The target is the Crinkler effector protein N-terminal domain-containing protein from Rhizophagus irregularis.

Target sequence: MDDEIMDDEIILNCIVKESPGTIFQVSINKKKSIYKLKKEIKKELSDAFQNIDPIGIKLWSVQLRQNDSRLTQLRNYSASEVDNLGKEAQYSTFEVGEYFNTNVRDNIHVIVQGRRISLQQLMNSE

Starting binder sequence: SLEEKIEIAVEAFIFELAEYQEENGSDLSKSIEEIKEKAREKFRKEYGEIDKELVEKEYQKVIEILKKRQ

Folding the sequences together gives this model.
Amino acid sequence: MDDEIMDDEIILNCIVKESPGTIFQVSINKKKSIYKLKKEIKKELSDAFQNIDPIGIKLWSVQLRQNDSRLTQLRNYSASEVDNLGKEAQYSTFEVGEYFNTNVRDNIHVIVQGRRISLQQLMNSE
Amino acid sequence: SLEEKIEIAVEAFIFELAEYQEENGSDLSKSIEEIKEKAREKFRKEYGEIDKELVEKEYQKVIEILKKRQ
């Protein structure tokens, strides 16, 4: 009767847009919220993301092979260009399983962006 | 830009809703105004002032989306 909870654990392979040589894994229950996923991702990246609030973290659901040549170019992609690779996990109240699947275990499943650059743009625009 | 400020303000609101939901369960209706104020305060501290009326319009869109899912 309690097997239902254990069946929902997934392992997400994540890549950092700003530093595409950084690939890491996060294990999470797919019934947890995107909010929890962002907090886990920040915890895994604490050295690189020390000054980034979890609110500033954007995530995209993707299905890219780890040798996809586009991965080396992620730093140069705009957010709209990343939208062509996958779907942004826009609502932090939604479940992880609503945005992500791990049917192909070795794919990159998540592109992670810290929004520090966007904040600098906001400060400069007015 | 103004559009980017609104986007971040809305994300702050969604994040506060998610935090409340994790702590208190799925029913957000009783605390929605408190959550709005908390989100506005966090945004103000990090990114400065933003037009409250424009942000409220966007907050209502989020609320409608969440109500439809219930």

Every structure here, and every verdict on binding, came from a structure prediction model rather than from a laboratory measurement.

The first candidate carried the change Ala12→Val, in the binder's first helix. What Ala12 had touched could not be said, because the starting design had no computed pose firm enough to read. On this prediction, Ala12→Val would make binding stronger, so the candidate became the incumbent. In its modelled complex, Val12 packed against the target's Ile55. A likely reason is that valine offers more greasy surface than alanine to a greasy neighbor.

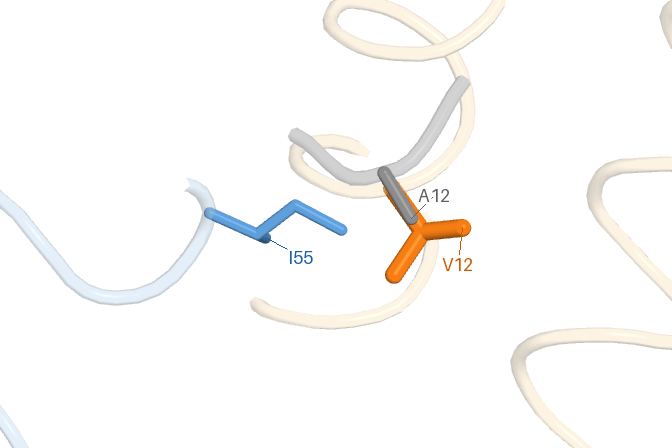
Close-up of Ala12→Val beside the target's Ile55, with the old side chain in gray, the new one in orange and the target residue in blue. Only one of the repeated predictions is pictured each time, with dashes for its possible hydrogen bonds; the description keeps to bonds found in a majority of the models.

The second candidate tried Glu46→Asn in the second helix. In the incumbent, Glu46 only grazed the target's Leu119. Seemingly, the variant's predicted affinity for the target was the same as the incumbent's, and the change was not kept. Asn46 grazed Leu119 in much the same way. Neither polar side chain had much to offer a greasy leucine, which may be why the swap mattered so little.

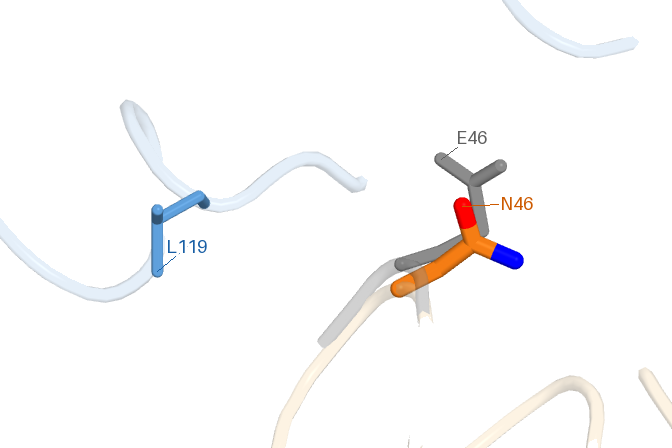
Close-up of Glu46→Asn with the target's Leu119.

Next came Phe15→Ala, in the first helix. Phe15 had lain against the target's Tyr35, Pro54 and Ile55. For this variant, the predicted binding affinity declined sharply, and the incumbent stood. No reliable pose emerged, so the new contacts could not be read. The probable cause is lost size: alanine is far too small to replace the broad, greasy contact of a phenylalanine ring.

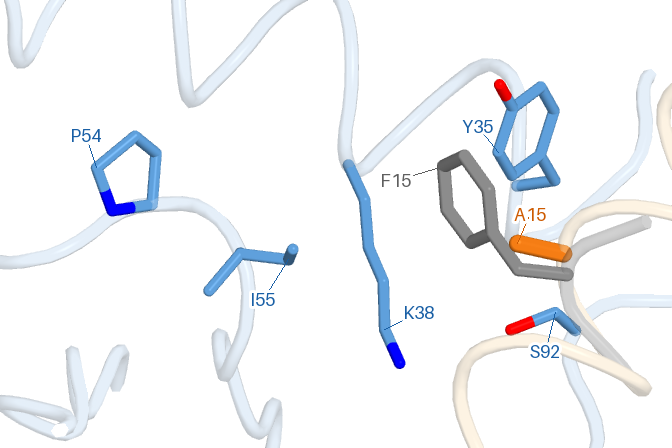
Close-up of Phe15→Ala with the target's Tyr35, Lys38, Pro54, Ile55 and Ser92.

The fourth candidate carried Gln21→Arg, further along the first helix. The side chain of Gln21 had hydrogen-bonded to the backbone of the target's Thr93. If this change were made, the binder was predicted to bind the target worse, so it was dropped. The computed pose was again too uncertain to show what Arg21 did. Arginine is larger than glutamine and positively charged, and perhaps one of those differences suited the site poorly.

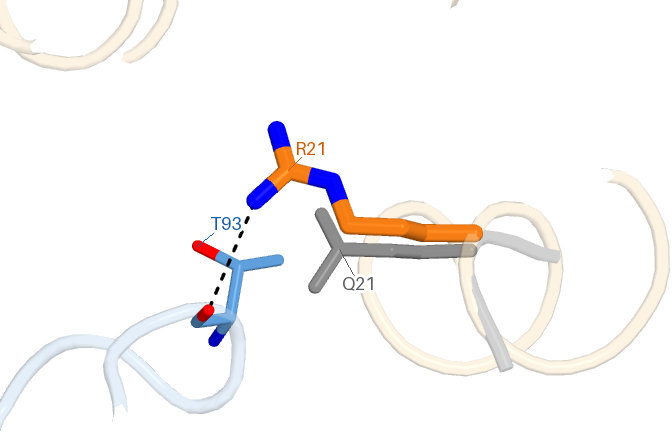
Close-up of Gln21→Arg with the target's Thr93.

The fifth candidate changed Ala18→Phe, also in the first helix. Small as it was, Ala18 had packed against the target's Tyr35, Ser92 and Thr93. The Phe18 form of the binder was predicted to grip the target far less tightly, and the incumbent was retained. No dependable pose was found. Since Ala18 already sat close against three target residues, there was probably little room for a side chain as large as phenylalanine.

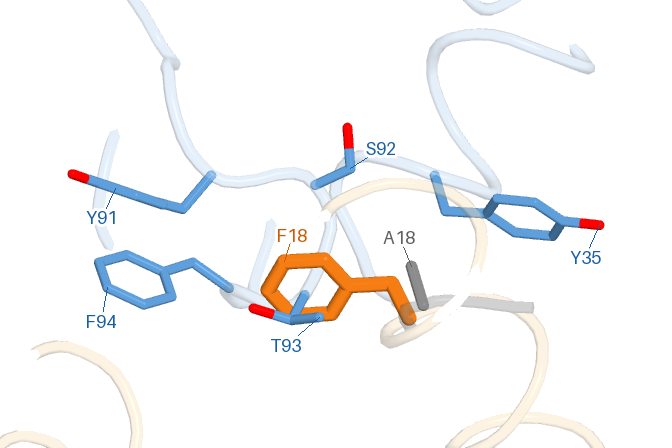
Close-up of Ala18→Phe, the variant laid onto the earlier design's pose, with the target's Tyr35, Tyr91, Ser92, Thr93 and Phe94.

The sixth candidate moved to the third helix with Arg69→His. Arg69 had packed on the target's Phe94 and formed a salt bridge with its Glu98. Upon this change, the complex with the target was predicted to form more readily, and the candidate became the new incumbent. His69 kept the contact with Phe94, and both packed on and hydrogen-bonded to Glu98. Elsewhere, the binder's Leu66 now packed on Phe94 too. Histidine's aromatic ring may suit a phenylalanine neighbor while still offering a polar group to the glutamate.

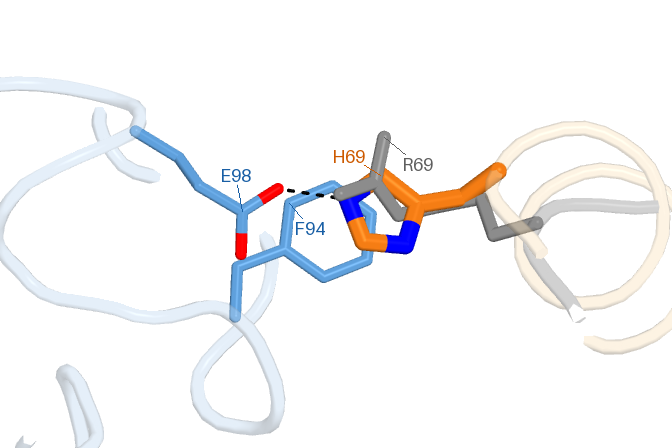
Close-up of Arg69→His with the target's Phe94 and Glu98.

The seventh candidate changed Ser26→Lys, in the loop after the first helix. Ser26 had made no lasting contact with the target. On this prediction, Ser26→Lys would make binding stronger, and the change was carried forward. Lys26 formed a salt bridge with the target's Glu95. The attraction between opposite charges, where serine had contributed nothing, is the natural explanation.

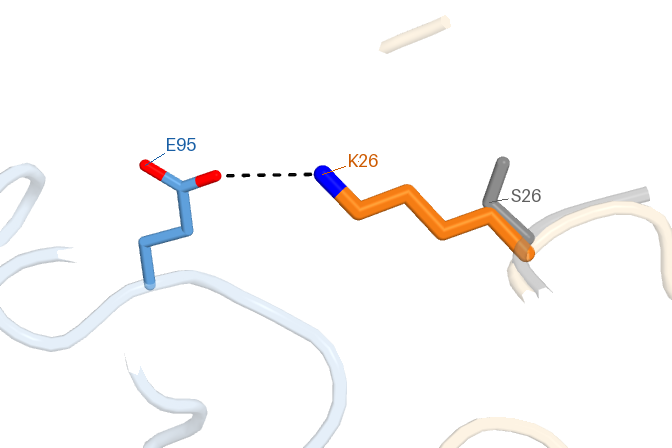
Close-up of Ser26→Lys with the target's Glu95.

The eighth candidate carried Glu11→Leu in the first helix. Glu11 had formed a salt bridge with the target's Arg115. Seemingly, the variant's affinity for the target was predicted to be the same as the incumbent's, which therefore stayed in place. Leu11 just brushed Ile55 and Arg115. Three contacts made by other binder residues also disappeared: the salt bridge from Glu7 to Lys58, the packing of Gln21 on Thr93 and that of Lys42 on Ile55. The contacts do not explain why so many losses cost nothing overall.

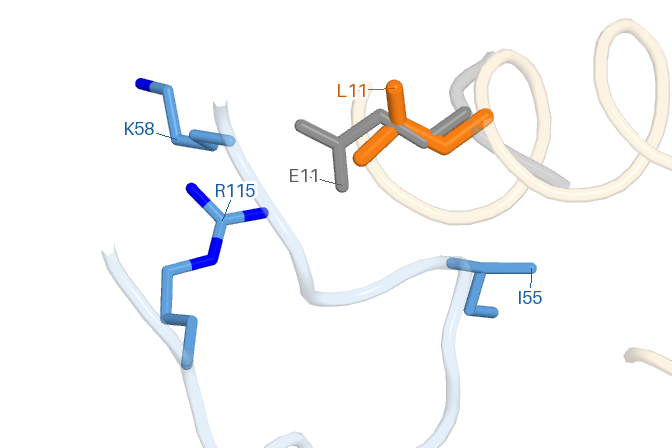
Close-up of Glu11→Leu with the target's Ile55, Lys58 and Arg115.

The ninth candidate returned to Gln21→Arg, this time in an incumbent carrying Val12, Lys26 and His69. Here Gln21 both hydrogen-bonded to the backbone of the target's Thr93 and packed on that residue. For this variant, the predicted binding affinity declined steeply, and the change was rejected. Arg21 kept the hydrogen bond but lost the packing. The salt bridge from Lys26 to Glu95 and the packing of Leu66 on Phe94 vanished as well. The hydrogen bond alone was evidently not enough in the model, and arginine's greater bulk or its charge may have upset the surrounding fit.

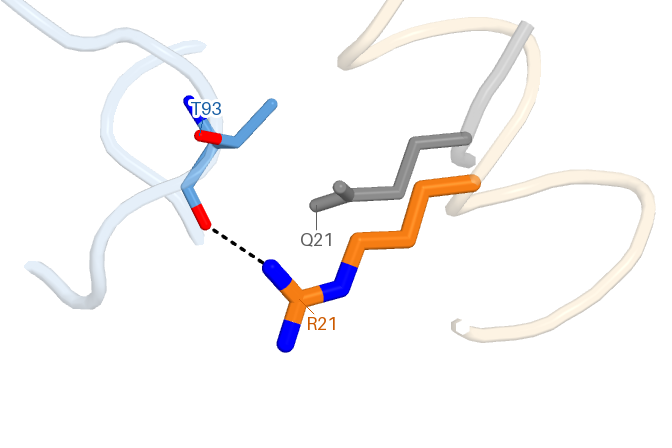
Close-up of Gln21→Arg, made in the later incumbent, with the target's Thr93.

The tenth candidate made a subtle change, Glu22→Asp, near the end of the first helix. Glu22 had hydrogen-bonded to the target's Ser33 and packed on its Tyr35 and Lys36. If this change were made, the binder was predicted to bind the target far worse, so Glu22 remained. No trustworthy pose was available for the variant. Aspartate carries the same charge on a shorter side chain, so lost reach is the likeliest cause.

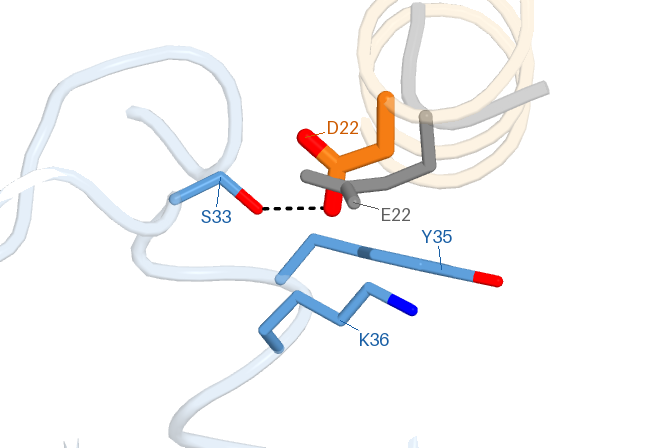
Close-up of Glu22→Asp with the target's Ser33, Tyr35 and Lys36.

The eleventh candidate tested position 11 with another residue, Glu11→Tyr. The incumbent's Glu11 still held its salt bridge with the target's Arg115. The Tyr11 form of the binder was predicted to grip the target less tightly, and it was set aside. Tyr11 packed on Lys58 and hydrogen-bonded to Glu88, but the salt bridge was gone. Leucine had lost that salt bridge too, without any predicted penalty, so the missing charge cannot be the whole story. Tyrosine's bulk may be the greater problem.

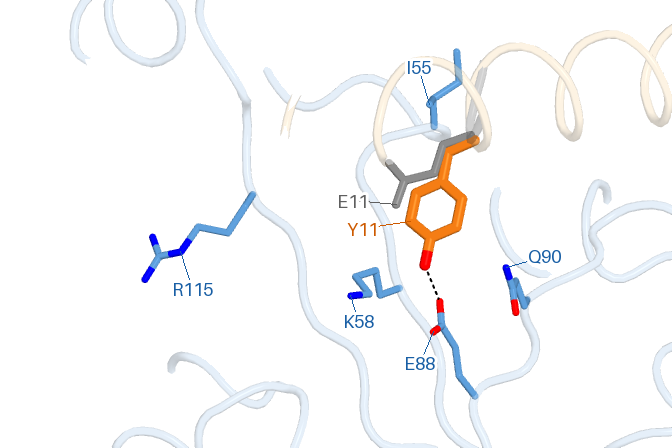
Close-up of Glu11→Tyr with the target's Ile55, Lys58, Glu88, Gln90 and Arg115.

The twelfth candidate carried Ile14→Lys in the first helix. Ile14 had packed on the target's Tyr91 and Ser92. Upon this change, the complex was predicted to form far less readily, and the incumbent was unchanged. Lys14 still packed on Tyr91 and gained a hydrogen bond to the backbone of Gln90, but it no longer packed on Ser92. Two neighboring contacts were also lost: Glu11's salt bridge with Arg115 and Glu19's hydrogen bond to Tyr35. A charged side chain was probably a poor stand-in for a greasy one here.

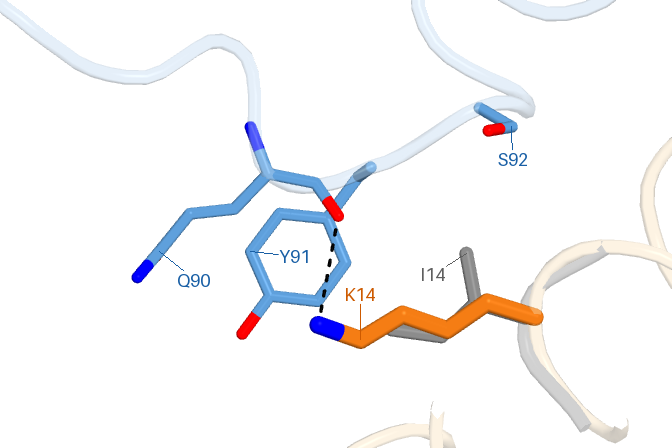
Close-up of Ile14→Lys with the target's Gln90, Tyr91 and Ser92.

The thirteenth candidate went back to the loop with Lys26→His. Lys26 had been making its salt bridge with the target's Glu95. On this prediction, Lys26→His would make binding weaker, so lysine was kept. His26 made no lasting contact with the target. Histidine is shorter than lysine and mostly uncharged at neutral pH, which would make it a weaker partner for a glutamate.

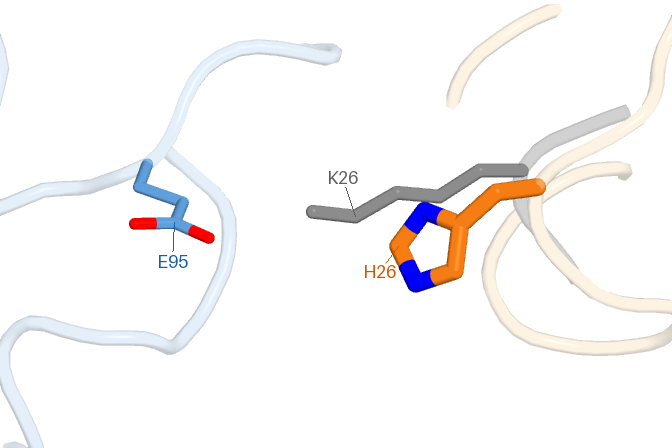
Close-up of Lys26→His with the target's Glu95.

The fourteenth candidate changed Leu17→Glu in the first helix. Leu17 had no more than a glancing contact with the target's Thr93. Seemingly, the variant's predicted affinity for the target was far lower than the incumbent's, and the change was discarded. No firm pose was produced. So slight a contact does not account for so large a drop. Leu17 may instead have helped to hold the binder itself together, a role in which a charged glutamate would do badly.

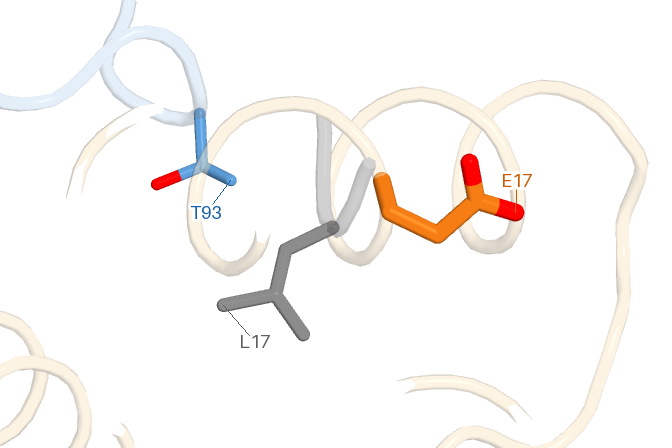
Close-up of Leu17→Glu, the variant laid onto the earlier design's pose, with the target's Thr93.

The fifteenth candidate carried Glu7→Asp, near the start of the first helix. Glu7 had formed salt bridges with the target's Lys58 and Arg115. For this variant, the predicted binding affinity declined, and Glu7 was retained. Asp7 made no lasting contact. The binder's Ile8 and Tyr47 also stopped packing on the target's Ile117, while its Glu46 no longer sat uncomfortably close to the like-charged Asp53. As at position 22, the shorter acid probably could not reach its partners.

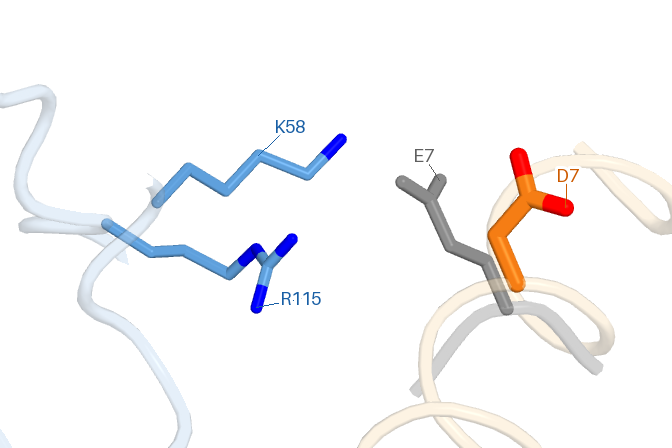
Close-up of Glu7→Asp with the target's Lys58 and Arg115.

The sixteenth candidate tried Leu2→Asn, at the very start of the first helix. Leu2 had made no lasting contact with the target. If this change were made, the binder was predicted to bind the target equally well, so the incumbent stood. Asn2 merely skimmed Glu126. With so little contact before or after, a neutral result is unsurprising.

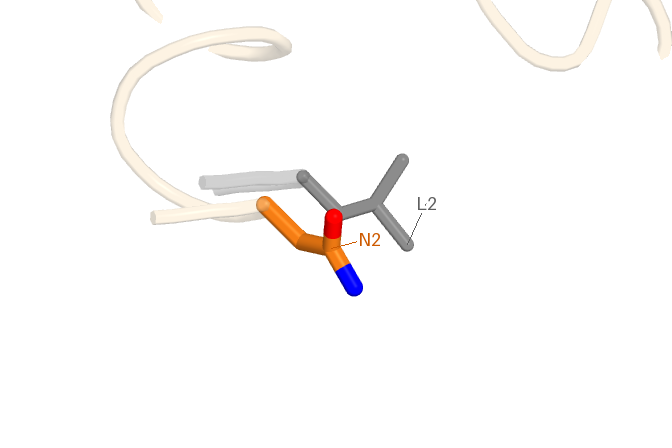
Close-up of Leu2→Asn, where no target residue lies close enough to be drawn.

The seventeenth candidate made the change Glu19→Gly in the middle of the first helix. Glu19 had hydrogen-bonded to the target's Tyr35 and packed against it. The Gly19 form of the binder was predicted to grip the target less tightly, and it was not adopted. Only a faint contact with Tyr35 survived. Glycine has no side chain with which to replace either interaction, and that is probably what hurt.

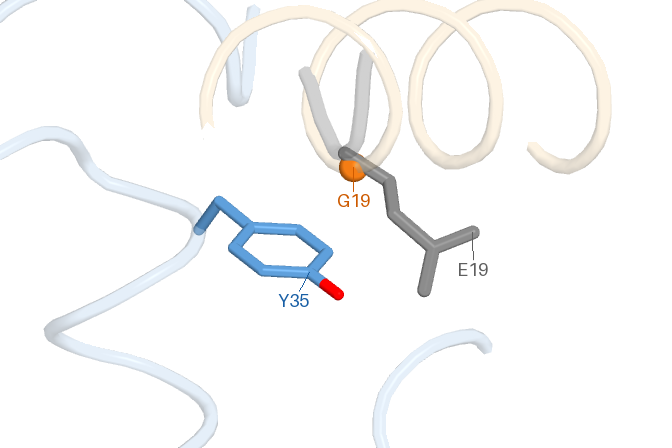
Close-up of Glu19→Gly with the target's Tyr35.

The eighteenth candidate changed Lys5→Tyr, early in the first helix. Lys5 had packed on the target's Leu122. Upon this change, the complex was predicted to form just as readily, and Lys5 stayed. Tyr5 packed on Leu122 too, which may explain the even result. Elsewhere, Lys26 lost its salt bridge with Glu95, and Glu46 moved away from the like-charged Asp53.

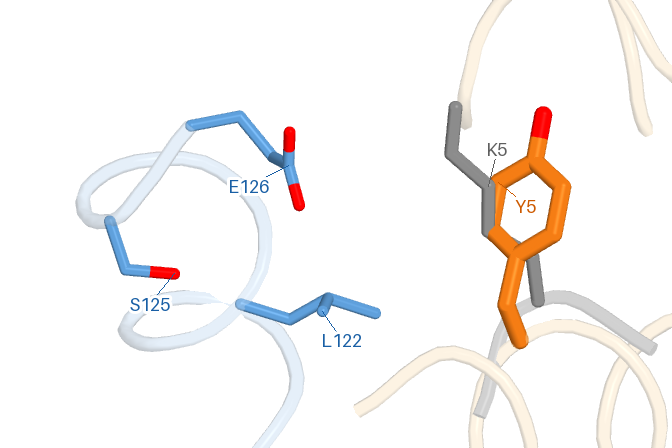
Close-up of Lys5→Tyr with the target's Leu122, Ser125 and Glu126.

The nineteenth candidate carried Ile63→Val in the third helix. Ile63 had made no lasting contact with the target. On this prediction, Ile63→Val would make binding stronger, and the candidate replaced the incumbent. Val63 did not touch the target either. The one contact gained was elsewhere, where the binder's Ile8 now packed on Leu122. How a slightly smaller side chain in the third helix would bring that about is not clear from the contacts.

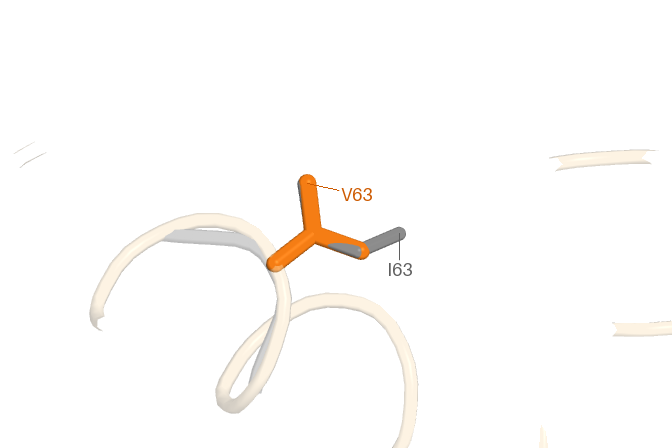
Close-up of Ile63→Val, where no target residue lies close enough to be drawn.

That candidate was the overall best. It combined Ala12→Val + Ser26→Lys + Ile63→Val + Arg69→His, and its predicted binding was far stronger than that of the starting design.

Final binder sequence: SLEEKIEIAVEVFIFELAEYQEENGKDLSKSIEEIKEKAREKFRKEYGEIDKELVEKEYQKVVEILKKHQ

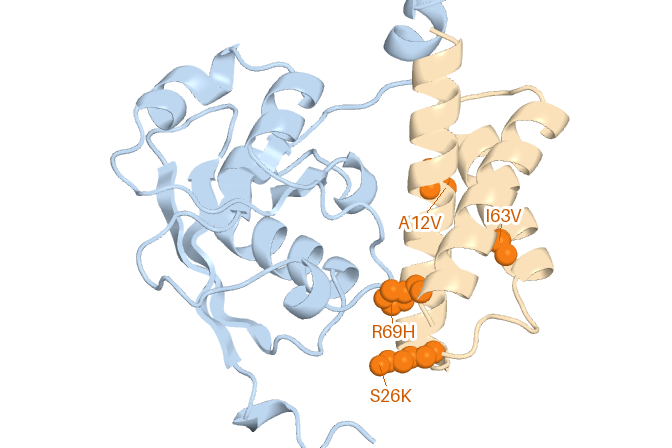
The whole final complex, with the target in pale blue, the binder in pale orange and the side chains that differ from the start shown as orange spheres.

What the predictions favor for this target is a first helix that carries most of the interface, with the right size and character at each position. Phe15 should stay large and greasy against Tyr35, Pro54 and Ile55, and Ile14 should stay greasy against Tyr91 and Ser92. Valine at 12 suits Ile55, whereas position 18 should stay small. Leu17 is best left greasy, although its target contact does not say why.

Polar positions need equal care. Glutamate is favored over aspartate at 7 and 22, and over glycine at 19. Gln21 should not become arginine, which fared badly in two different incumbents. Position 11 tolerated leucine but not tyrosine, so its salt bridge looks dispensable while bulk there looks risky.

Beyond that helix, Lys26 is favored for its reach to Glu95, although the Lys5→Tyr candidate lost that salt bridge without a predicted penalty. His69 pairs well with Phe94 and Glu98. Positions 2, 5 and 46 accepted the changes tried, and valine at 63 helped for reasons that remain open. Whether any of these designs really binds is unknown.